User: The target is the bacterial regulatory protein RecX: MENDAYKELSKQYSRRFGKIAVDKRFIMTEELKVAMAEQIEDDISNKPHRLIGQILLEKGWMTDEQIEIVLRELHNVDD

The starting design is a 75-residue minibinder: MSLVERVFRDASRIEEEAGGSPRARHLARRLRSAARRIRRRAEERGSEEPRVELIFLLEIAFLLRRELVRLRRRQ

How does it sit on the target?

Model: Mainly through helix 3. Binder V52, I55, F56, F62 and L63 provide hydrophobic packing, E59 makes hydrogen bonds in the middle, and R51 and R66 form salt bridges toward either end. Helix 1 adds L3, R6 and R13. All structures and outcomes here come from computational predictions of the interface, not from measurements.

User: The first round is R65Y. Binder R65, on helix 3, only grazes target H75 and D79. What happens?

Model: The variant is predicted to bind worse, and its placement is uncertain. A positive charge may suit the area around target D78 and D79 better than a ring.

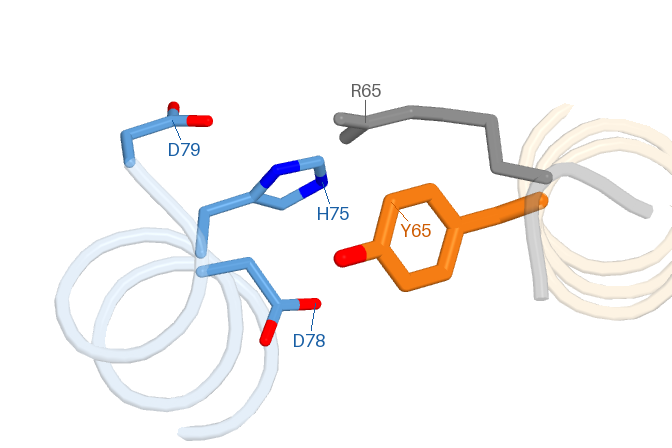
R65Y overlaid on the earlier pose, with the old side chain gray, the new one orange and target H75, D78 and D79 blue. Only one of the repeated predictions is pictured each time, with dashes for its possible hydrogen bonds; the discussion ignores those that don't recur across predictions.

User: What about F62D? That ring lies against target Y13, L74, H75 and D78.

Model: Predicted affinity is far lower, with no reliable binding arrangement. Aspartate probably gives up the ring's packing while bringing negative charge close to target D78.

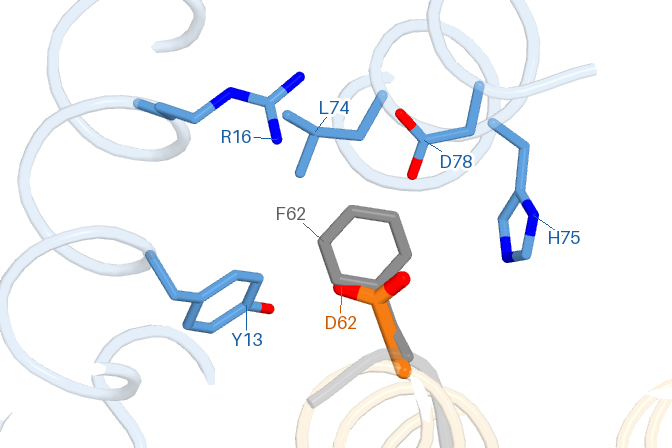
F62D superimposed on the earlier pose, among target Y13, L74, H75 and D78.

User: And E59L+R65D? Binder E59 hydrogen-bonds to target Y13 and the backbone of G53 and Q54, while R65 skims target H75 and D79.

Model: The modelled interaction gets much weaker, and the binder cannot be placed with confidence. Leucine cannot make those hydrogen bonds, and aspartate may repel target D79, so either could be responsible.

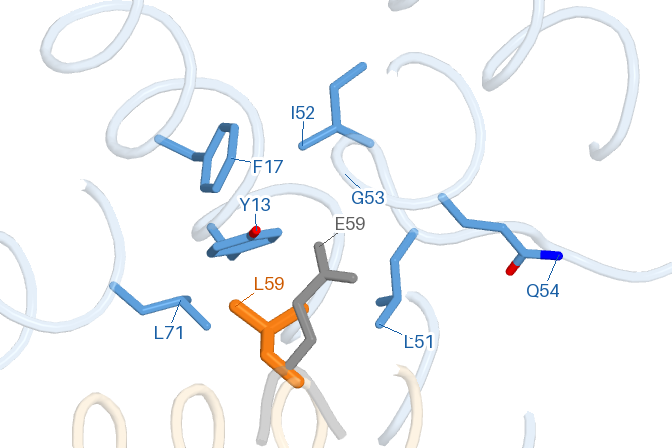
E59L with target Y13, L51, G53 and Q54.

User: How does L3Y+L58V fare? Binder L3 rests on target E68, and L58, on helix 3, just reaches target L71.

Model: It is predicted to bind far worse. No dependable pose emerges, and the modest original contacts do not explain so large a loss.

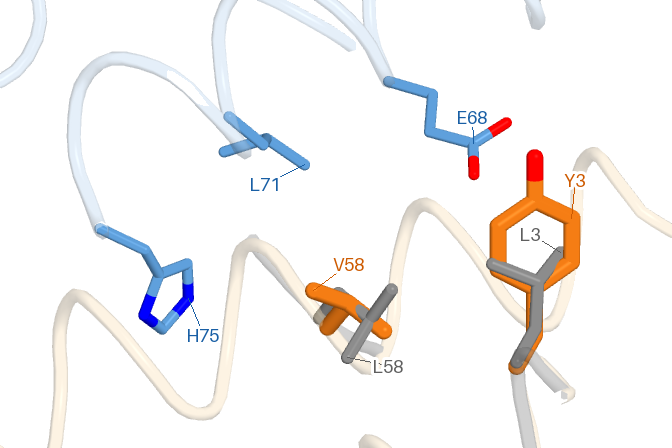
L3Y+L58V laid over the earlier pose, near target E68, L71 and H75.

User: E59D keeps the charge of the residue bonded to target Y13, G53 and Q54. What is the effect?

Model: The predicted effect is strongly negative, leaving the pose in doubt. Aspartate is one carbon shorter and probably cannot reach both the tyrosine hydroxyl and the backbone. Hydrogen bonds depend closely on distance and angle.

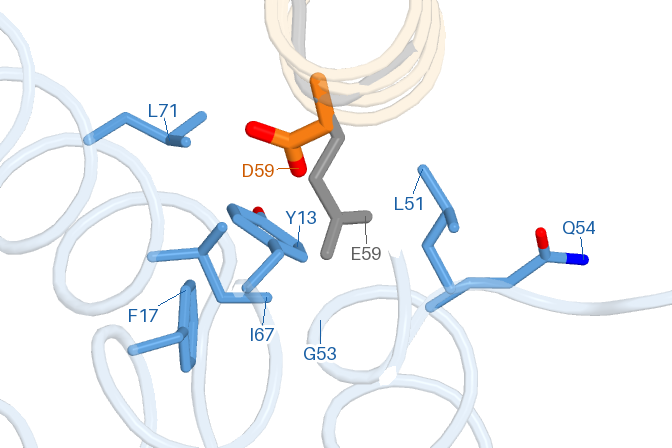
E59D on the earlier pose, facing target Y13, G53 and Q54.

User: What does F62Y do, where the ring meets target Y13, L74, H75 and D78?

Model: It is predicted to strengthen binding, and this variant replaces the start as the incumbent, the best design so far. Tyrosine keeps the packing and adds hydrogen bonds to target R16 and D78. Its hydroxyl seems to suit the polar rim of this patch.

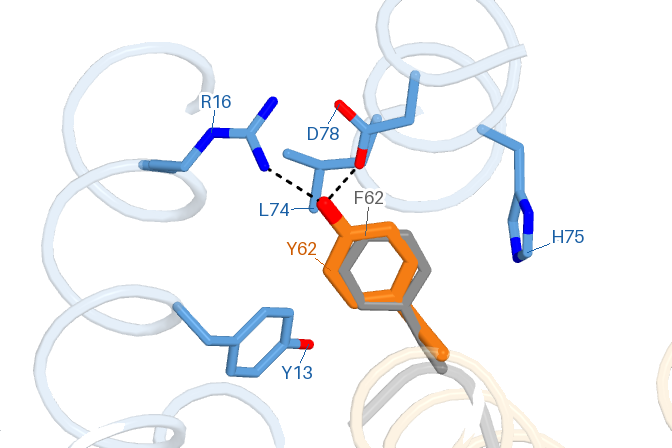
F62Y beside target Y13, R16, L74, H75 and D78.

User: On that incumbent, what about F56N+E59M? Binder F56 leans on target Q54 and L57, and E59 still bonds to target Y13, G53 and Q54.

Model: Predicted binding is much worse, with no trustworthy placement. Losing the ring, the carboxylate or both could account for it.

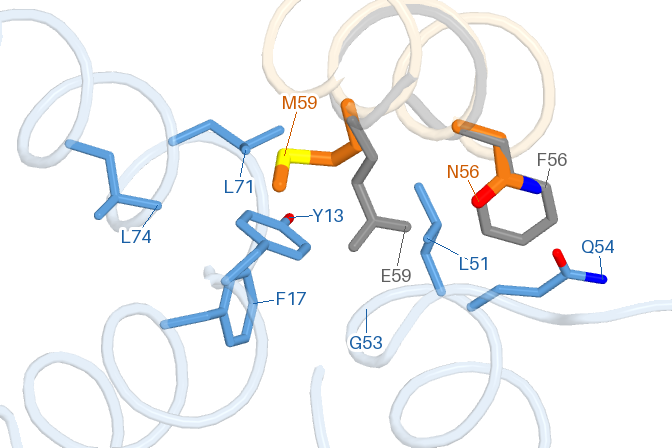
F56N+E59M overlaid on the earlier pose, with target Y13, L51, G53 and Q54.

User: And I55L+Y62W? Binder I55 contacts target D64, I67 and E68, while Y62 has its ring packing and bonds to target R16 and D78.

Model: The pair is predicted to weaken binding sharply, and the new contacts are unclear. Tryptophan is bulkier and lacks the hydroxyl, while leucine branches differently from isoleucine. Either might spoil the fit.

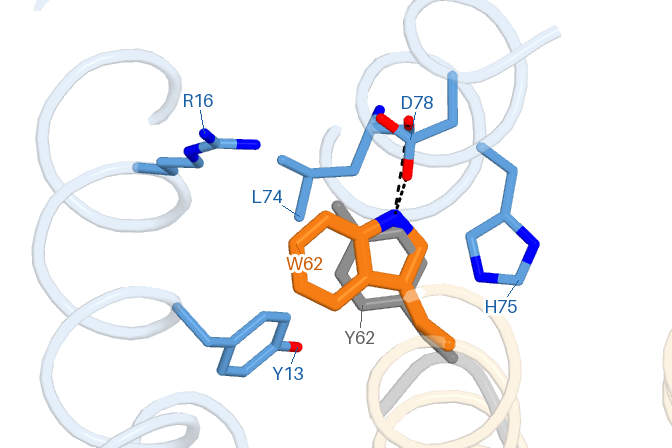
Y62W among target Y13, R16, L74, H75 and D78.

User: What follows from E59K, at the glutamate that meets target Y13 and the G53 and Q54 backbone?

Model: Far lower predicted affinity, without a settled pose. Backbone NH groups need a hydrogen-bond acceptor, and lysine is a donor. As with leucine, aspartate and methionine, the likely problem is the loss of a well-placed acceptor.

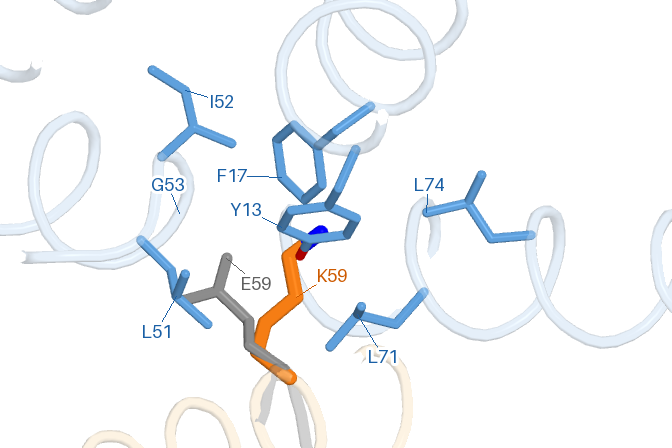
E59K set onto the earlier pose, near target Y13, L51 and G53.

User: How about V52S? This valine, early in helix 3, touches target L57.

Model: The modelled interaction gets stronger, so S52 joins Y62 in the incumbent. Serine hydrogen-bonds to target Q54 and E58, apparently a good trade for a hydrophobic contact. Nearby packing shifts too, bringing binder I55 against target L57 and binder F56 against target L51, though binder R51 loses its salt bridge to target E68.

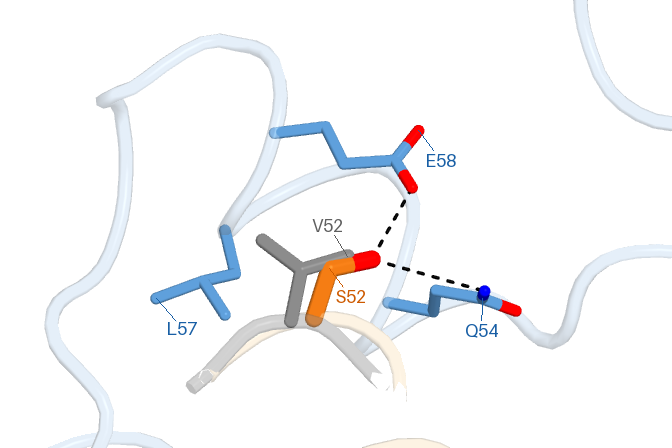
V52S with target Q54, L57 and E58, the old binder superimposed on the new pose.

User: Then S52E, replacing the serine bonded to target Q54 and E58?

Model: That is predicted to bind much worse. Glutamate lies against target L57 and makes neither bond. It is probably too long for them, and its charge may be unwelcome near target E58.

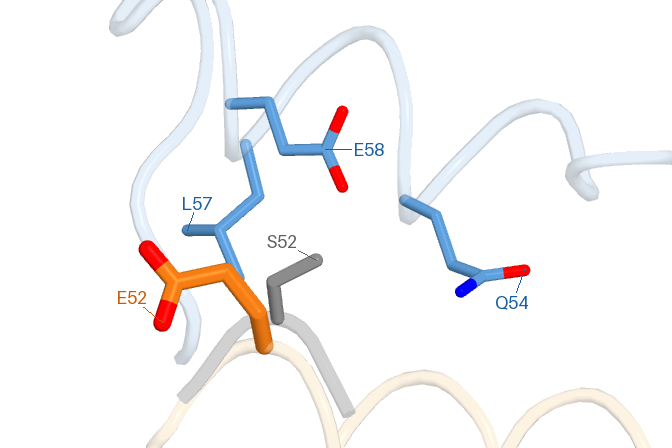
S52E alongside target Q54, L57 and E58.

User: What about L63A? In the incumbent, that leucine nestles against target Y13 and L51.

Model: Predicted affinity drops steeply, and the binder's position becomes uncertain. Alanine likely leaves a gap in a hydrophobic patch that leucine fills.

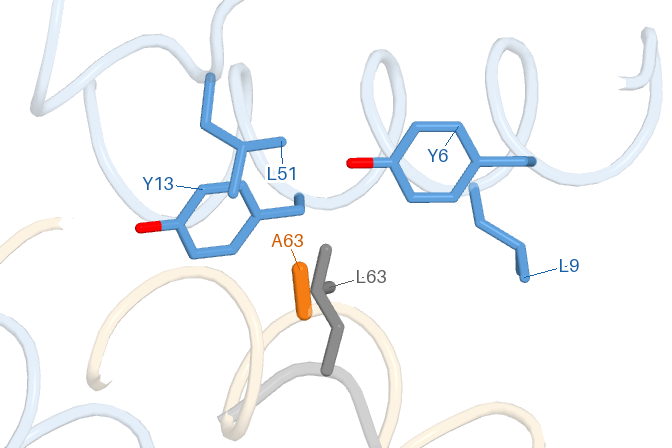
L63A with target Y6, L9, Y13 and L51.

User: And S52G+Y62N? Binder S52 bonds to target Q54 and E58. Y62 bonds to target R16 and D78 and contacts Y13, L71, L74 and H75.

Model: The predicted effect is negative. Glycine hardly meets the target, while asparagine touches target L71 and hydrogen-bonds to its backbone. That probably repays only part of what the two positions lose.

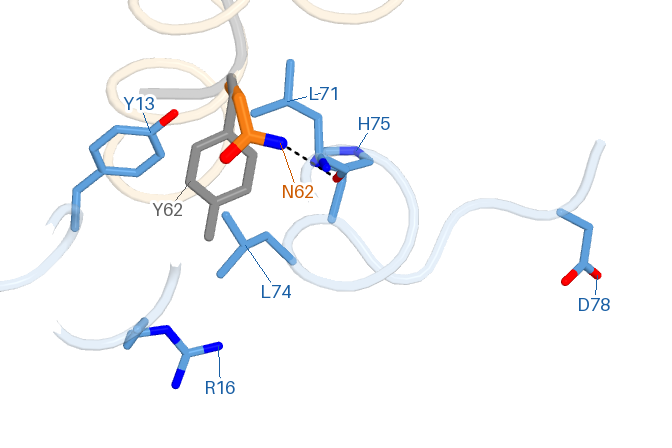
Y62N amid target Y13, R16, L71, L74, H75 and D78.

User: What happens with F56Y+I60A? Binder F56 now sits against target L51 and Q54, and I60, a helical turn along, against target Y6 and L51.

Model: The design is predicted to bind better, and both substitutions enter the incumbent. Y56 keeps the packing and hydrogen-bonds to target Y6. A60 makes little contact, but binder L63 and L64 now reach target Y6. The smaller alanine may make room for this, though neither substitution is tested alone.

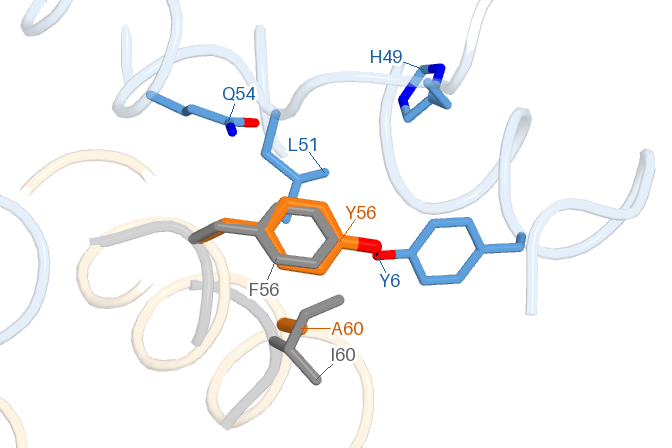
F56Y+I60A near target Y6, H49, L51 and Q54.

User: How does L3D+R70E do? Binder L3 now only brushes target D64, and R70, late in helix 3, grazes target L9 and Q12.

Model: The modelled interaction gets far weaker. D3 sits near the like charges of target D64 and E68, and E70 has no lasting contact. Repulsion is plausible, but the share of each substitution is unknown.

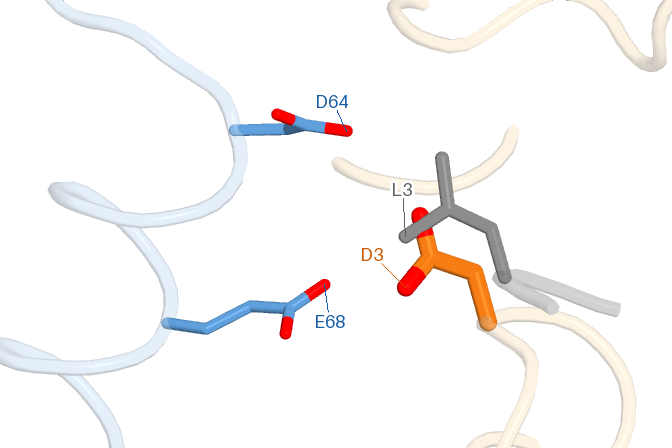
L3D facing target D64 and E68.

User: And L3Y alone, from that same light contact with target D64?

Model: It is predicted to weaken binding greatly, even though tyrosine hydrogen-bonds to target D64 and contacts E68. Binder R51 loses touch with target L57, and Y62 with target L71, but the contacts do not clearly explain the result.

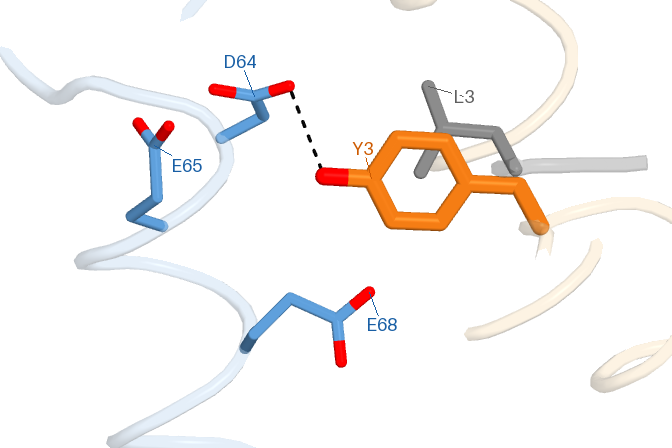
L3Y next to target D64, E65 and E68.

User: What about S52K+Y56M? Binder S52 bonds to target Q54 and E58, while Y56 bonds to target Y6 and covers L51 and Q54.

Model: Predicted affinity is much lower. Lysine rests on target L57, and methionine retains only target Q54. The hydrogen bonds from both positions disappear, which is the likely cost.

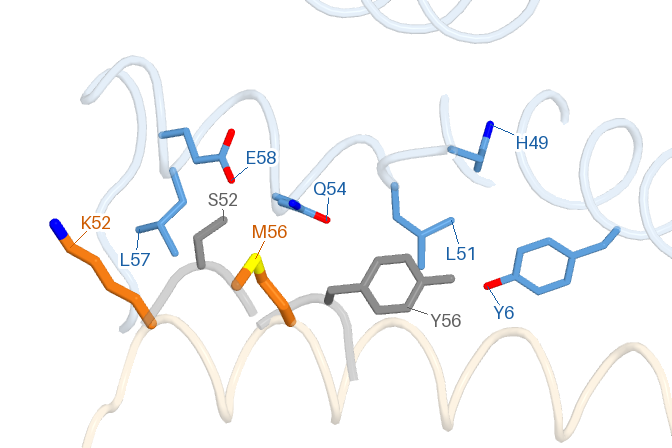
S52K+Y56M with target Y6, L51, Q54, L57 and E58.

User: Binder R66 forms a salt bridge with target D78 but lies near the positive target R16. What does R66W do?

Model: The variant is predicted to bind worse. Tryptophan spreads over target L9, Q12, Y13 and R16, but the D78 bridge goes, and binder L63 loses target L51. The added packing apparently does not compensate.

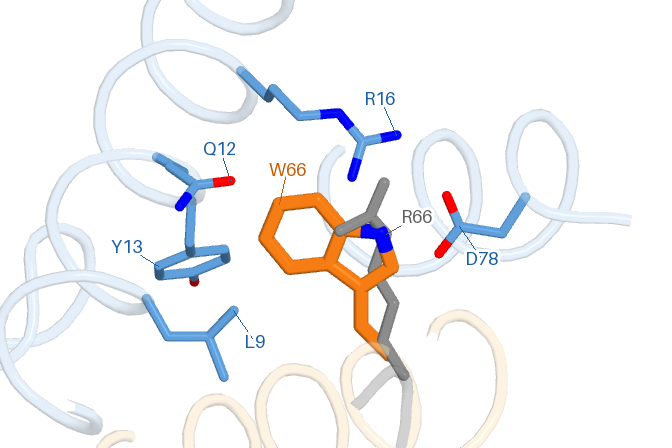
R66W among target L9, Q12, Y13, R16 and D78.

User: And R51K+L54A? Binder R51 touches target L57 and pairs with D64, while L54, also on helix 3, has no consistent target contact.

Model: The predicted effect is positive, and both are kept. K51 preserves the salt bridge and lies against target D64. Binder L3 settles onto target D64 and E68, and E59 onto target L71. Smaller side chains may let the helices seat more closely, though neither substitution can be credited separately.

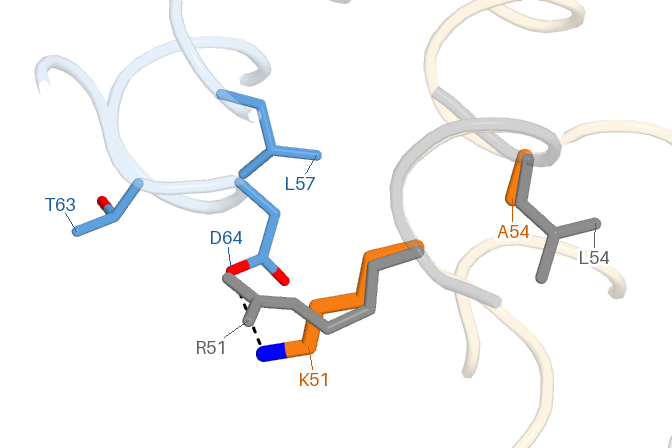
R51K+L54A near target L57, T63 and D64.

User: Which design is best overall?

Model: The one carrying R51K+S52's serine from V52S, together with L54A+F56Y+I60A+F62Y, is predicted to bind far better than the start, with a confidently modelled interface. Its sequence is: MSLVERVFRDASRIEEEAGGSPRARHLARRLRSAARRIRRRAEERGSEEPKSEAIYLLEAAYLLRRELVRLRRRQ

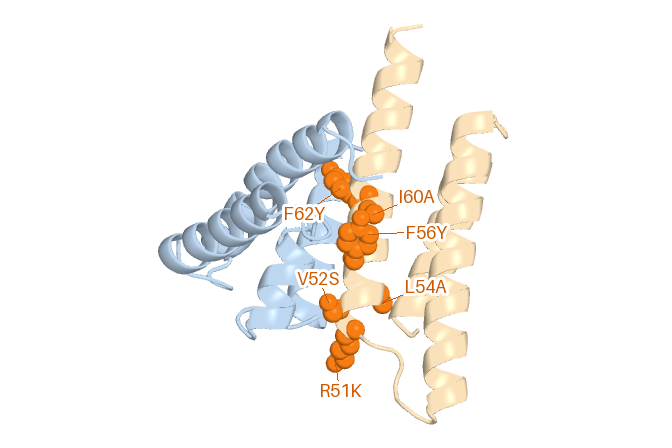
The whole complex, with the target pale blue, the binder pale orange and side chains that differ from the start as orange spheres.

User: What does this target want from a binder?

Model: The predictions favor a helix that combines hydrophobic packing with precisely placed hydrogen bonds. At its center, binder position 59 calls for glutamate, reaching target Y13 and the G53 and Q54 backbone, and 63 for a substantial hydrophobic side chain such as leucine. Tyrosine is favored at 62, where it both packs and bonds to target R16 and D78, and small, polar serine at 52, facing target Q54 and E58. Tyrosine at 56 with alanine at 60, and lysine at 51 with alanine at 54, are supported only as pairs.

Around this core, positive binder residues at 6, 51, 65 and 66 match target E68, D64, D79 and D78, respectively. The predictions argue against replacing binder E59, shrinking L63, or placing aspartate at 62 or glutamate at 52. They also disfavor the aromatics tried at 3, 65 and 66, even where those make new contacts.